Engineer: The surface this binder covers is broad and mixed, with greasy and aromatic side chains set among charged ones. It belongs to a putative tRNA (Adenine(37)-N6)-methyltransferase from Methanomicrobia, and the sequence may be only one domain of it. The binder is a 74-residue minibinder.

Target sequence: METATYRIIGTIRSPFTDGDTTPIQSIFSEAEGAIEVAPGYADGLEGLDGFSHIYLLYHFHRVNGFSLRQRPFADGSRERGIFAIRHCNRPNPIGISLVEVIAVEGNTVRVRGIDVLDGTPLLDIKPYVRQFDHRDEVRSGWVDARRIEEVKVRSFSPKDLREYEESA
Starting binder: SALMAEYEKVKRQIVDLKQRVRDAEETMEALLLGSSMASGERYKSASEFEDQGKKIIPKLERKAKELEKKLAAQ

This is the structural model for those sequences.
Amino acid sequence: METATYRIIGTIRSPFTDGDTTPIQSIFSEAEGAIEVAPGYADGLEGLDGFSHIYLLYHFHRVNGFSLRQRPFADGSRERGIFAIRHCNRPNPIGISLVEVIAVEGNTVRVRGIDVLDGTPLLDIKPYVRQFDHRDEVRSGWVDARRIEEVKVRSFSPKDLREYEESA
Amino acid sequence: SALMAEYEKVKRQIVDLKQRVRDAEETMEALLLGSSMASGERYKSASEFEDQGKKIIPKLERKAKELEKKLAAQ
């Protein structure tokens, strides 16, 4: 199997050091963060301050292994292929987020809508370009049948099952 | 009675746990679109809760039937 190698060009800074507090997606986040581009690549930021939004491509650096399918329910219902979801356990552990640019200051891009852990390695930055990226009347597959924006992500711990198990 | 109180508690736990399992399933599905390893970790925790919860529910249901029979024998 042919492979490709990519450079880490910087580091994402965020207020999130505990995974349980990280937003699901950037659109649900008002958190501010910073993109610290390595000095050797900082010249690449020329002209970026004219864009209100940028894509971040980053590395899920602590992921080991992958699955081509994910089953959100134990009975195997609603199975999704890895390319129809954004889950981190994928063949190439690359993440993507669309964030708002606040300012470009030297080798640092200040952003709003950050949704990843502090210290996440940055692979690339690309601008959002309305003329190329906007589409009217799109379909988002299985997501359209769900009110994903209305789901309140809760914390679930197996320890919370103890009282039920003791009653059984 | 103590037997009735235990029966009512188990019945409430069945309803409550079924709801929490459904909530975990909805959370898991949303987390499949998550942008970070943090979403993957929460997905795993929710998956363990859902899997174990689904195994406990039938045990609670069996317990409720046992208690119901004891109450009927009074």

Where does the binder sit?

Analyst: Two binder helices and the loop between them do the work. Helix 1 runs from the target's Y164 past F156 to W142 and I148. The loop meets I24, Q25 and Y58, and helix 2 returns from F60 and H87 to L161. Every verdict on binding here rests on a predicted score for the interface, and the structures are modelled too; nothing is measured.

Engineer: Could T27→K, E29→A and R42→F, with K63→I near the end of helix 2, give the binder a tighter hold on the target? T27 and E29 are in helix 1, R42 in helix 2.

Analyst: No, the predicted hold is looser, so the starting design stays the current lead. E29 forms salt bridges with the target's R78, R80 and R146; A29 keeps only contact with W142 and R146. F42 still sits by D20 but loses the side-chain H-bond to the backbone of T22. K27 trades V153 for V151 and stays on F156, while I63 makes only slight contact with S167 and A168. Losing a negative charge among arginines probably hurts, though four mutations share the result.

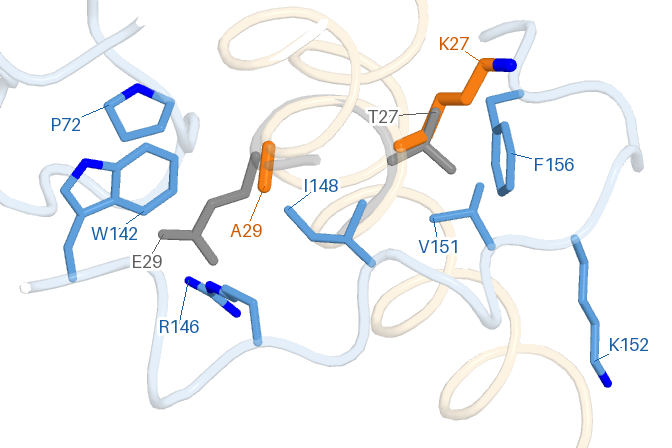
Close-up of E29→A and T27→K, old side chains gray, new ones orange, and target residues P72, W142, R146, I148, V151, K152 and F156 blue. These views use one predicted model apiece and draw its polar contacts as dashes; only those that persist from model to model count as bonds in the text.

Engineer: What consequence do G34→Q in the loop and G40→L, R42→K and G53→W in helix 2 have for binding?

Analyst: Binding is predicted to become weaker, and the current lead is unchanged. In the lead, the three glycines lie lightly against the target: G34 near I24, Q25 and R86, G40 near H87 and C88, G53 near L161. R42 sits by D20 and H-bonds to the backbone of T22. The variant's modelled pose is too uncertain to read new contacts from. Bulky side chains may crowd places where glycine fits, but that is only an inference.

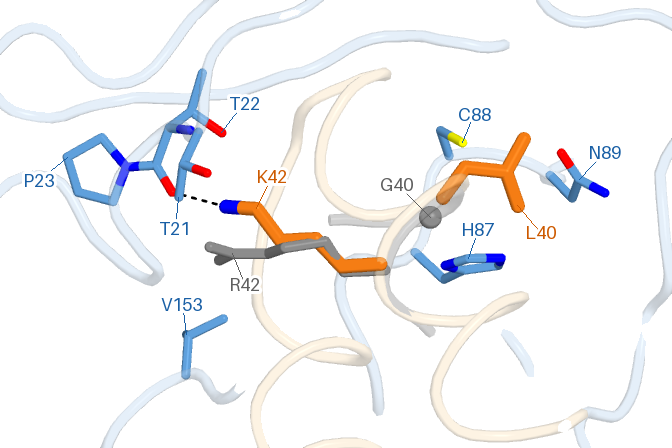
Close-up of R42→K and G40→L, with target residues T21, T22, P23, H87, C88, N89 and V153.

Engineer: Does pairing L17→K in helix 1 with E48→K in helix 2 sacrifice binding strength?

Analyst: Yes, a large share of it, by prediction, so neither mutation is kept. L17 rests on the target's Y164, and E48 only grazes P158. The new pose is again unreliable, so the contacts of K17 and K48 are unknown. A plausible reason is that a charged lysine replaces a greasy side chain against an aromatic ring.

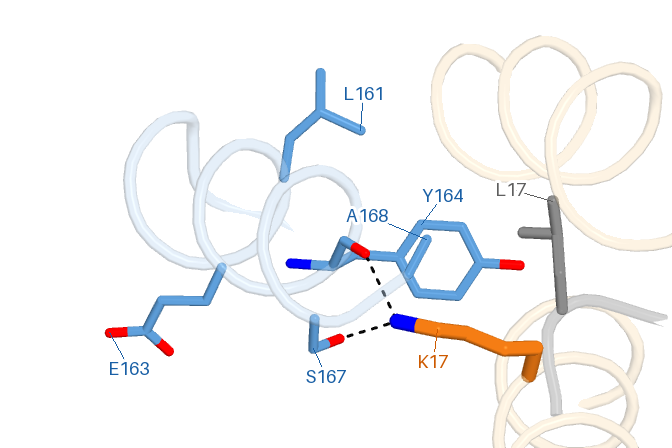
Close-up of L17→K, with target residues L161, E163, Y164, S167 and A168.

Engineer: A colleague thinks the variant with A30→W in helix 1 and M37→L, F49→Q and Q52→Y in helix 2 binds more poorly than the current lead. Is that true?

Analyst: Your colleague is right, according to the prediction, and the lead stands. A30 nestles against I148 and V151, M37 covers F60, H61, R62 and V63, F49 lies on F156 and L161, and Q52 also touches L161. No trustworthy pose shows what replaces these contacts. Polar Q49 is likely a poor match for F156 and L161, but the mutations can't be separated.

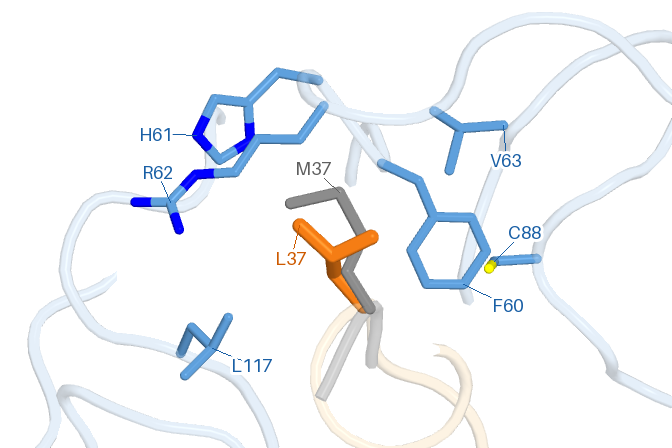
Close-up of M37→L, with target residues F60, H61, R62, V63, C88 and L117.

Engineer: Do Q13→Y and E29→W, both in helix 1, weaken binding?

Analyst: No, predicted binding looks unaffected, and the current lead is retained. Q13 touches Y164 and H-bonds to S167; Y13 touches both and adds an H-bond to E163. W29 gives up E29's salt bridges with R78, R80 and R146 but lies against P72, F73, R80, W142 and R146. The new aromatic contacts may roughly repay the lost charge pairing.

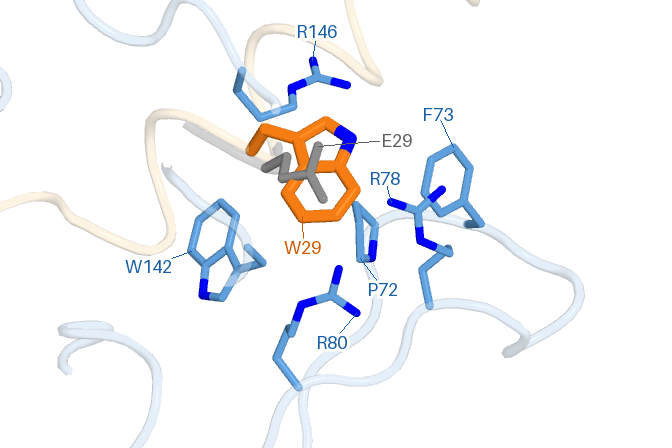
Close-up of E29→W, with target residues P72, F73, R78, R80, W142 and R146.

Engineer: Could T27→Y in helix 1 and E48→V in helix 2 give a tighter hold?

Analyst: No, the hold is predicted to stay similar, so the lead doesn't change. T27 touches V153 and F156; Y27 keeps both and reaches I24 and V151. V48 sits more firmly on P158 than E48 does. Elsewhere M28 loses P72. The added contacts look favorable, and nothing in the model clearly explains why they bring no gain.

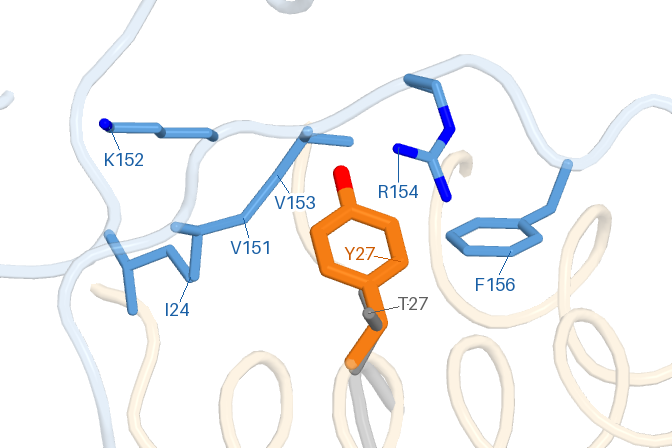
Close-up of T27→Y, with target residues I24, V151, K152, V153, R154 and F156.

Engineer: What consequence do E25→K in helix 1 and E50→Y in helix 2 have for binding?

Analyst: Binding is predicted to become stronger, and this variant becomes the current lead. E25 touches F73. K25 keeps that contact and adds a salt bridge with D75 and an H-bond to S77. E50 touches A74 and H-bonds to its backbone, whereas Y50 lies against F73. A positive charge suits D75, and an aromatic ring suits F73, but the two mutations share the credit.

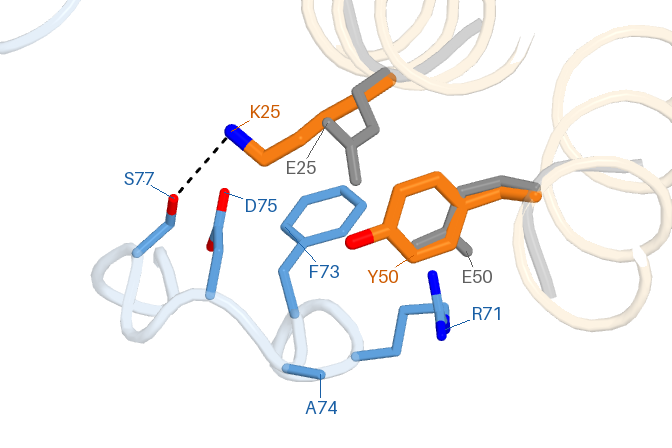
Close-up of E25→K and E50→Y, with target residues R71, F73, A74, D75 and S77.

Engineer: Do E48→A, Q52→E, K54→L and K70→L, all in helix 2, sacrifice binding strength?

Analyst: No, strength is predicted to improve, and all four mutations join the current lead. A48 still rests on P158. E52 has a lighter touch on L161 than Q52, L54 just reaches A74, and residue 70 has no steady target contact before or after. Away from the mutations, R42 now H-bonds to the backbone of V153 and S45 to that of F156. These shifts may help, but the direct contacts don't explain the gain or show which mutation matters.

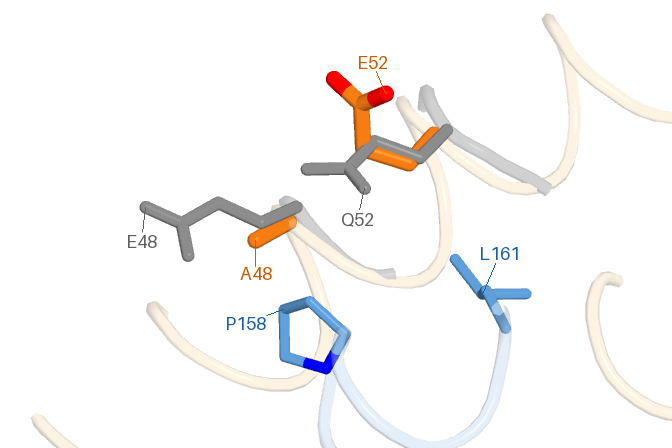
Close-up of E48→A and Q52→E, with target residues P158 and L161.

Engineer: My colleague expects S35→V in the loop and R42→H in helix 2 to bind more poorly than the current lead. Is that so?

Analyst: Yes, the prediction agrees, and the lead is kept. S35 pairs backbone to backbone with I24, and its side chain H-bonds to D115. V35 keeps the I24 pairing and touches F60 and D115, but its side chain can't H-bond. H42 loses R42's H-bond to the backbone of V153 and only skims T21 and V153. Lost polar contacts are a likely cause, shared between the two positions.

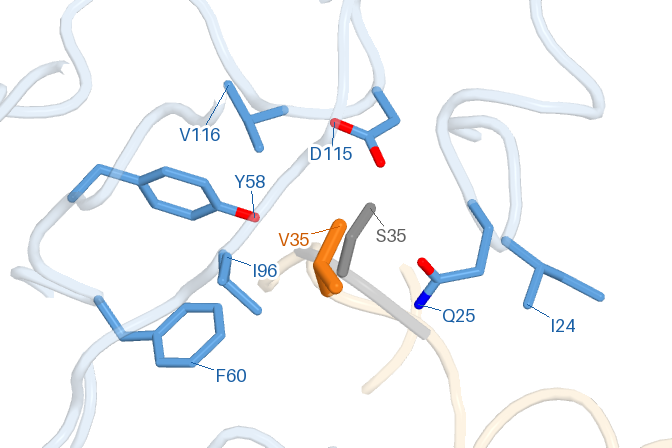
Close-up of S35→V, with target residues I24, Q25, Y58, F60, I96, D115 and V116.

Engineer: Does combining L33→Y, at the end of helix 1, with G53→A in helix 2 weaken binding?

Analyst: Yes, it is predicted to, so both mutations are dropped. L33 lies against W142, V143 and I148, and its backbone H-bonds to Q25. Y33 keeps the H-bond, W142 and I148 but loses V143. A53 gains firmer contact with L161. E29 also loses its salt bridge with R80. The larger, more polar Y33 may fit this greasy spot less well.

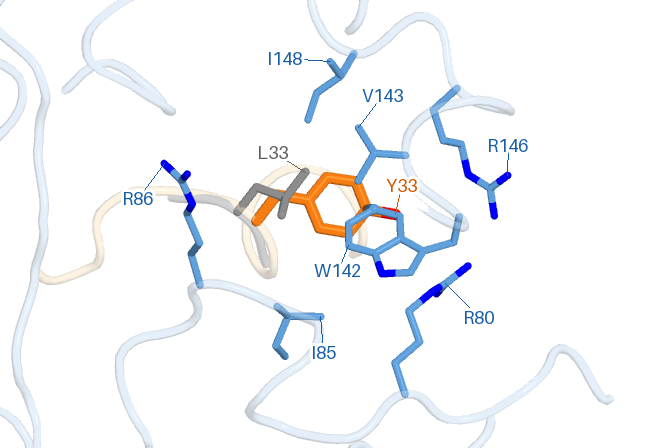
Close-up of L33→Y, with target residues R80, I85, R86, W142, V143, R146 and I148.

Engineer: Could L32→I in helix 1 and Y43→Q in helix 2 tighten the hold?

Analyst: No, the hold is predicted to be much looser, and the current lead remains. I32 keeps L32's contacts with I85 and H87 and its backbone pairing with R86 and H87, and adds W142. Q43 replaces Y43's ring contact with H87 by an H-bond. Further off, K25 loses D75 and S77. Losing the aromatic ring beside H87 may contribute, but the local changes look small for so large a drop.

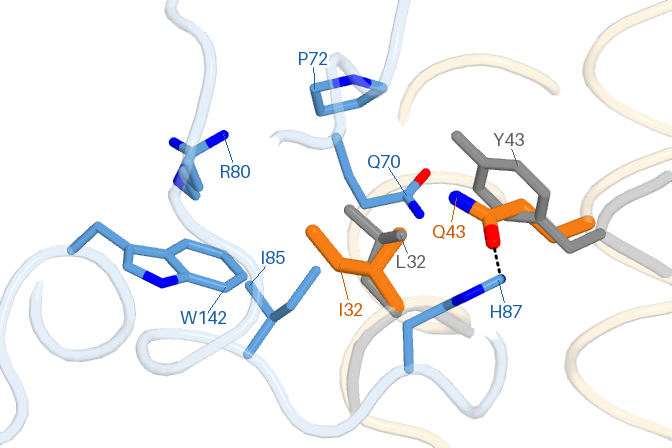
Close-up of L32→I and Y43→Q, with target residues Q70, P72, R80, I85, H87 and W142.

Engineer: What consequence do Q13→L and L33→V, both in helix 1, have for binding?

Analyst: Binding is predicted to become weaker; the lead doesn't move. L13 stays on Y164 but loses the H-bond to S167. V33 keeps only W142, losing V143, I148 and the backbone H-bond to Q25. The smaller valine probably covers too little of the greasy surface, though L13 may share the blame.

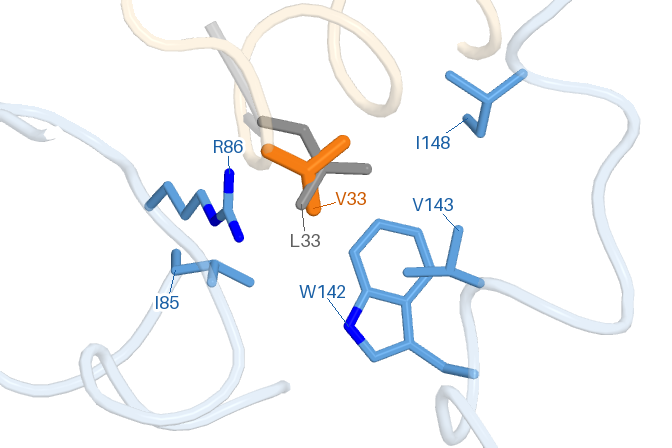
Close-up of L33→V, with target residues I85, R86, W142, V143 and I148.

Engineer: Does R20→L in helix 1, together with G53→A in helix 2, sacrifice binding strength?

Analyst: No, strength is predicted to improve, and both mutations enter the current lead. R20 has a salt bridge with D160 and an H-bond to Y164; L20 gives these up and rests on Y164. A53 sits more firmly on L161 than G53. Greasy contact with Y164 and L161 may outweigh the lost polar links. G53→A also appears in the weaker variant with Y33, so its own share is unclear.

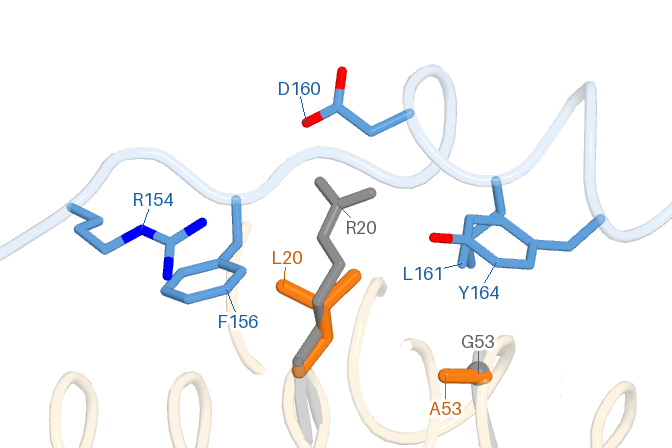
Close-up of R20→L and G53→A, with target residues R154, F156, D160, L161 and Y164.

Engineer: My colleague suspects that L33→A in helix 1 with I56→Y in helix 2 binds more poorly than the current lead. Your opinion?

Analyst: Your colleague is right, and the predicted loss is large, so the lead holds. A33 touches only W142, without V143, I148 or the backbone H-bond to Q25. Y56 keeps L161 and E165, adding an H-bond to E165, but leaves Y164. The small alanine likely leaves greasy surface uncovered, though Y56 can't be cleared.

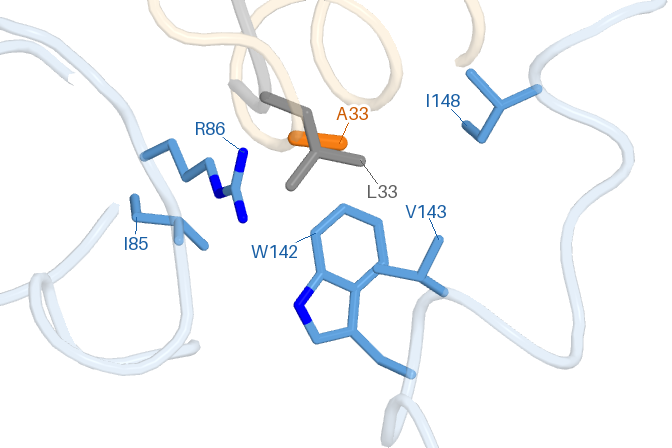
Close-up of L33→A, with target residues I85, R86, W142, V143 and I148.

Engineer: Do L31→K in helix 1 and F49→Y in helix 2 weaken binding?

Analyst: Yes, by prediction, and neither is carried forward. L31 rests on V153, while K31 only brushes I24 and V153. Y49 keeps F49's neighbors F156, S157 and L161. Charged K31 is probably a poor partner for greasy V153, although the extra hydroxyl of Y49 could also matter.

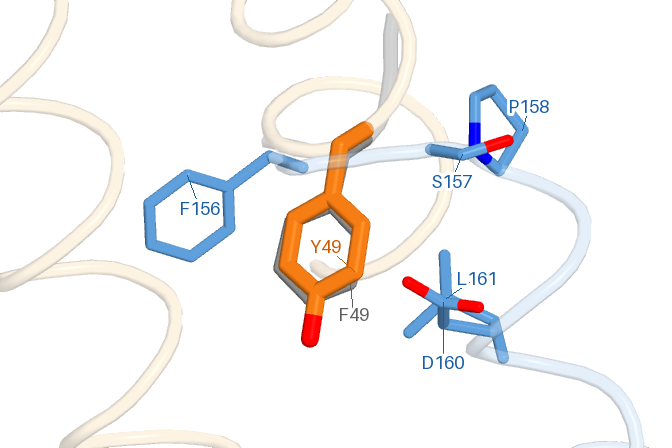
Close-up of F49→Y, with target residues F156, S157, P158, D160 and L161.

Engineer: Could L32→Q and L33→D, neighbors in helix 1, give a tighter hold?

Analyst: No, a far looser one is predicted, and the current lead survives. Q32 leaves I85 and H87, loses the backbone pairing with R86 and H87, and instead touches P72 and F73, with H-bonds to the backbones of R71 and F73. D33 keeps W142 and gains a salt bridge with R146, but loses V143, I148 and the backbone H-bond to Q25. Polar side chains probably suit this greasy patch badly, and one new salt bridge doesn't make up for it.

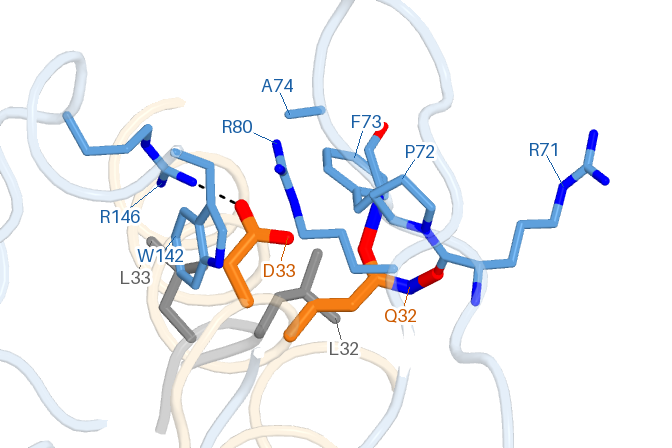
Close-up of L33→D and L32→Q, the old binder laid onto the new pose, with target residues R71, P72, F73, A74, R80, W142 and R146.

Engineer: What consequence do M37→V and A38→P, at the start of helix 2, have for binding?

Analyst: Binding is predicted to become weaker, so the lead is untouched. M37 spans F60, H61, R62 and V63; V37 reaches only F60. A38 touches G19, T22 and L117, while P38 merely grazes D20 and T22. The shorter valine likely covers less surface, but the two effects are mixed.

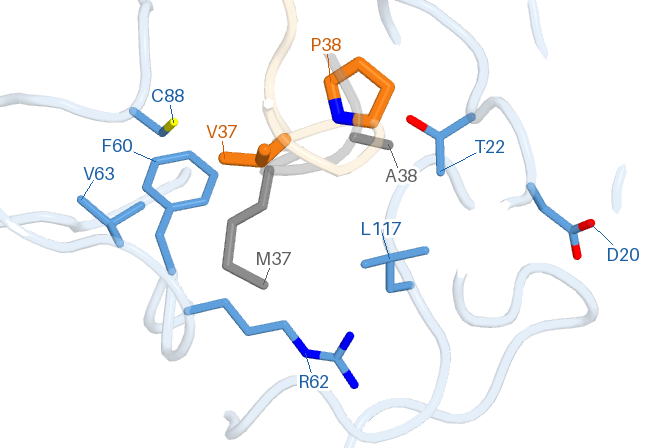
Close-up of M37→V and A38→P, with target residues D20, T22, F60, R62, V63, C88 and L117.

Engineer: Do A48→F and Y50→W, both in helix 2, sacrifice binding strength?

Analyst: Yes, a great deal of it is predicted to go, and both are rejected. F48 stays on P158, as A48 does. W50 keeps F73 but loses R71 and the H-bond to the backbone of A74. A53 also leaves L161. The larger side chains may fit poorly here, but the contacts don't fully account for the size of the loss.

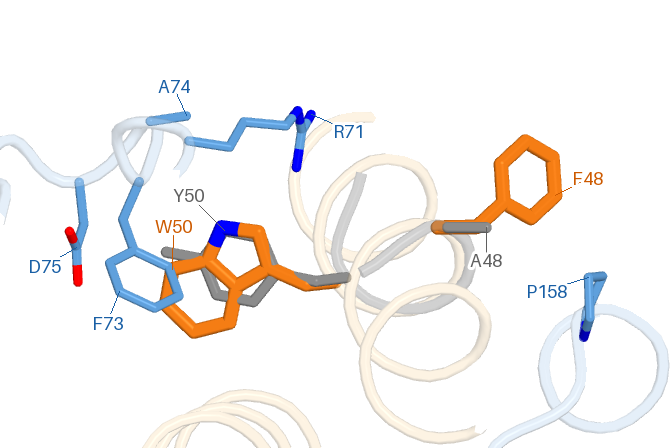
Close-up of Y50→W and A48→F, with target residues R71, F73, A74, D75 and P158.

Engineer: Which design is best overall, then?

Analyst: The one carrying E25→K, E50→Y, E48→A, Q52→E, K54→L, K70→L, R20→L and G53→A. It is predicted to bind far better than the start, though whether it really binds is unknown.

Final binder: SALMAEYEKVKRQIVDLKQLVRDAKETMEALLLGSSMASGERYKSASAFYDEALKIIPKLERKAKELEKLLAAQ

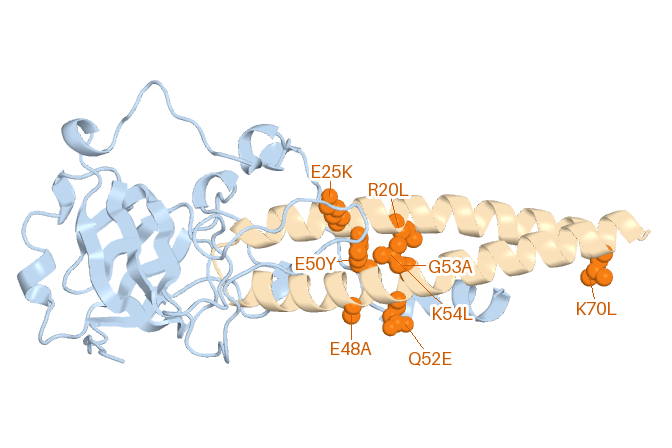
The whole final complex, target pale blue and binder pale orange, with the side chains that differ from the start as orange spheres.

Engineer: What does this target want from a binder?

Analyst: The predictions favor a greasy core. Leucine at 33 suits W142, V143 and I148; tyrosine, valine, alanine and aspartate there all appear in weaker variants. Leucine at 32 faces I85 and H87, and leucines at 17 and 20 suit Y164. On helix 2, keep M37 across F60 to V63, Y43 by H87, and F49 on F156 and L161.

Around that core, charge should match the target: lysine at 25 for D75, and usually glutamate at 29 for R80 and R146, though tryptophan is tolerated there alongside Y13. S35 and R42 appear worth keeping for their H-bonds. Y50 suits F73, and a small residue suits position 48.

Avoid polar or charged side chains in the greasy core, shrinking L33 or M37, and adding bulk at 48 and 50 together. Since every variant changes at least two residues, these are leanings for single positions, not proof.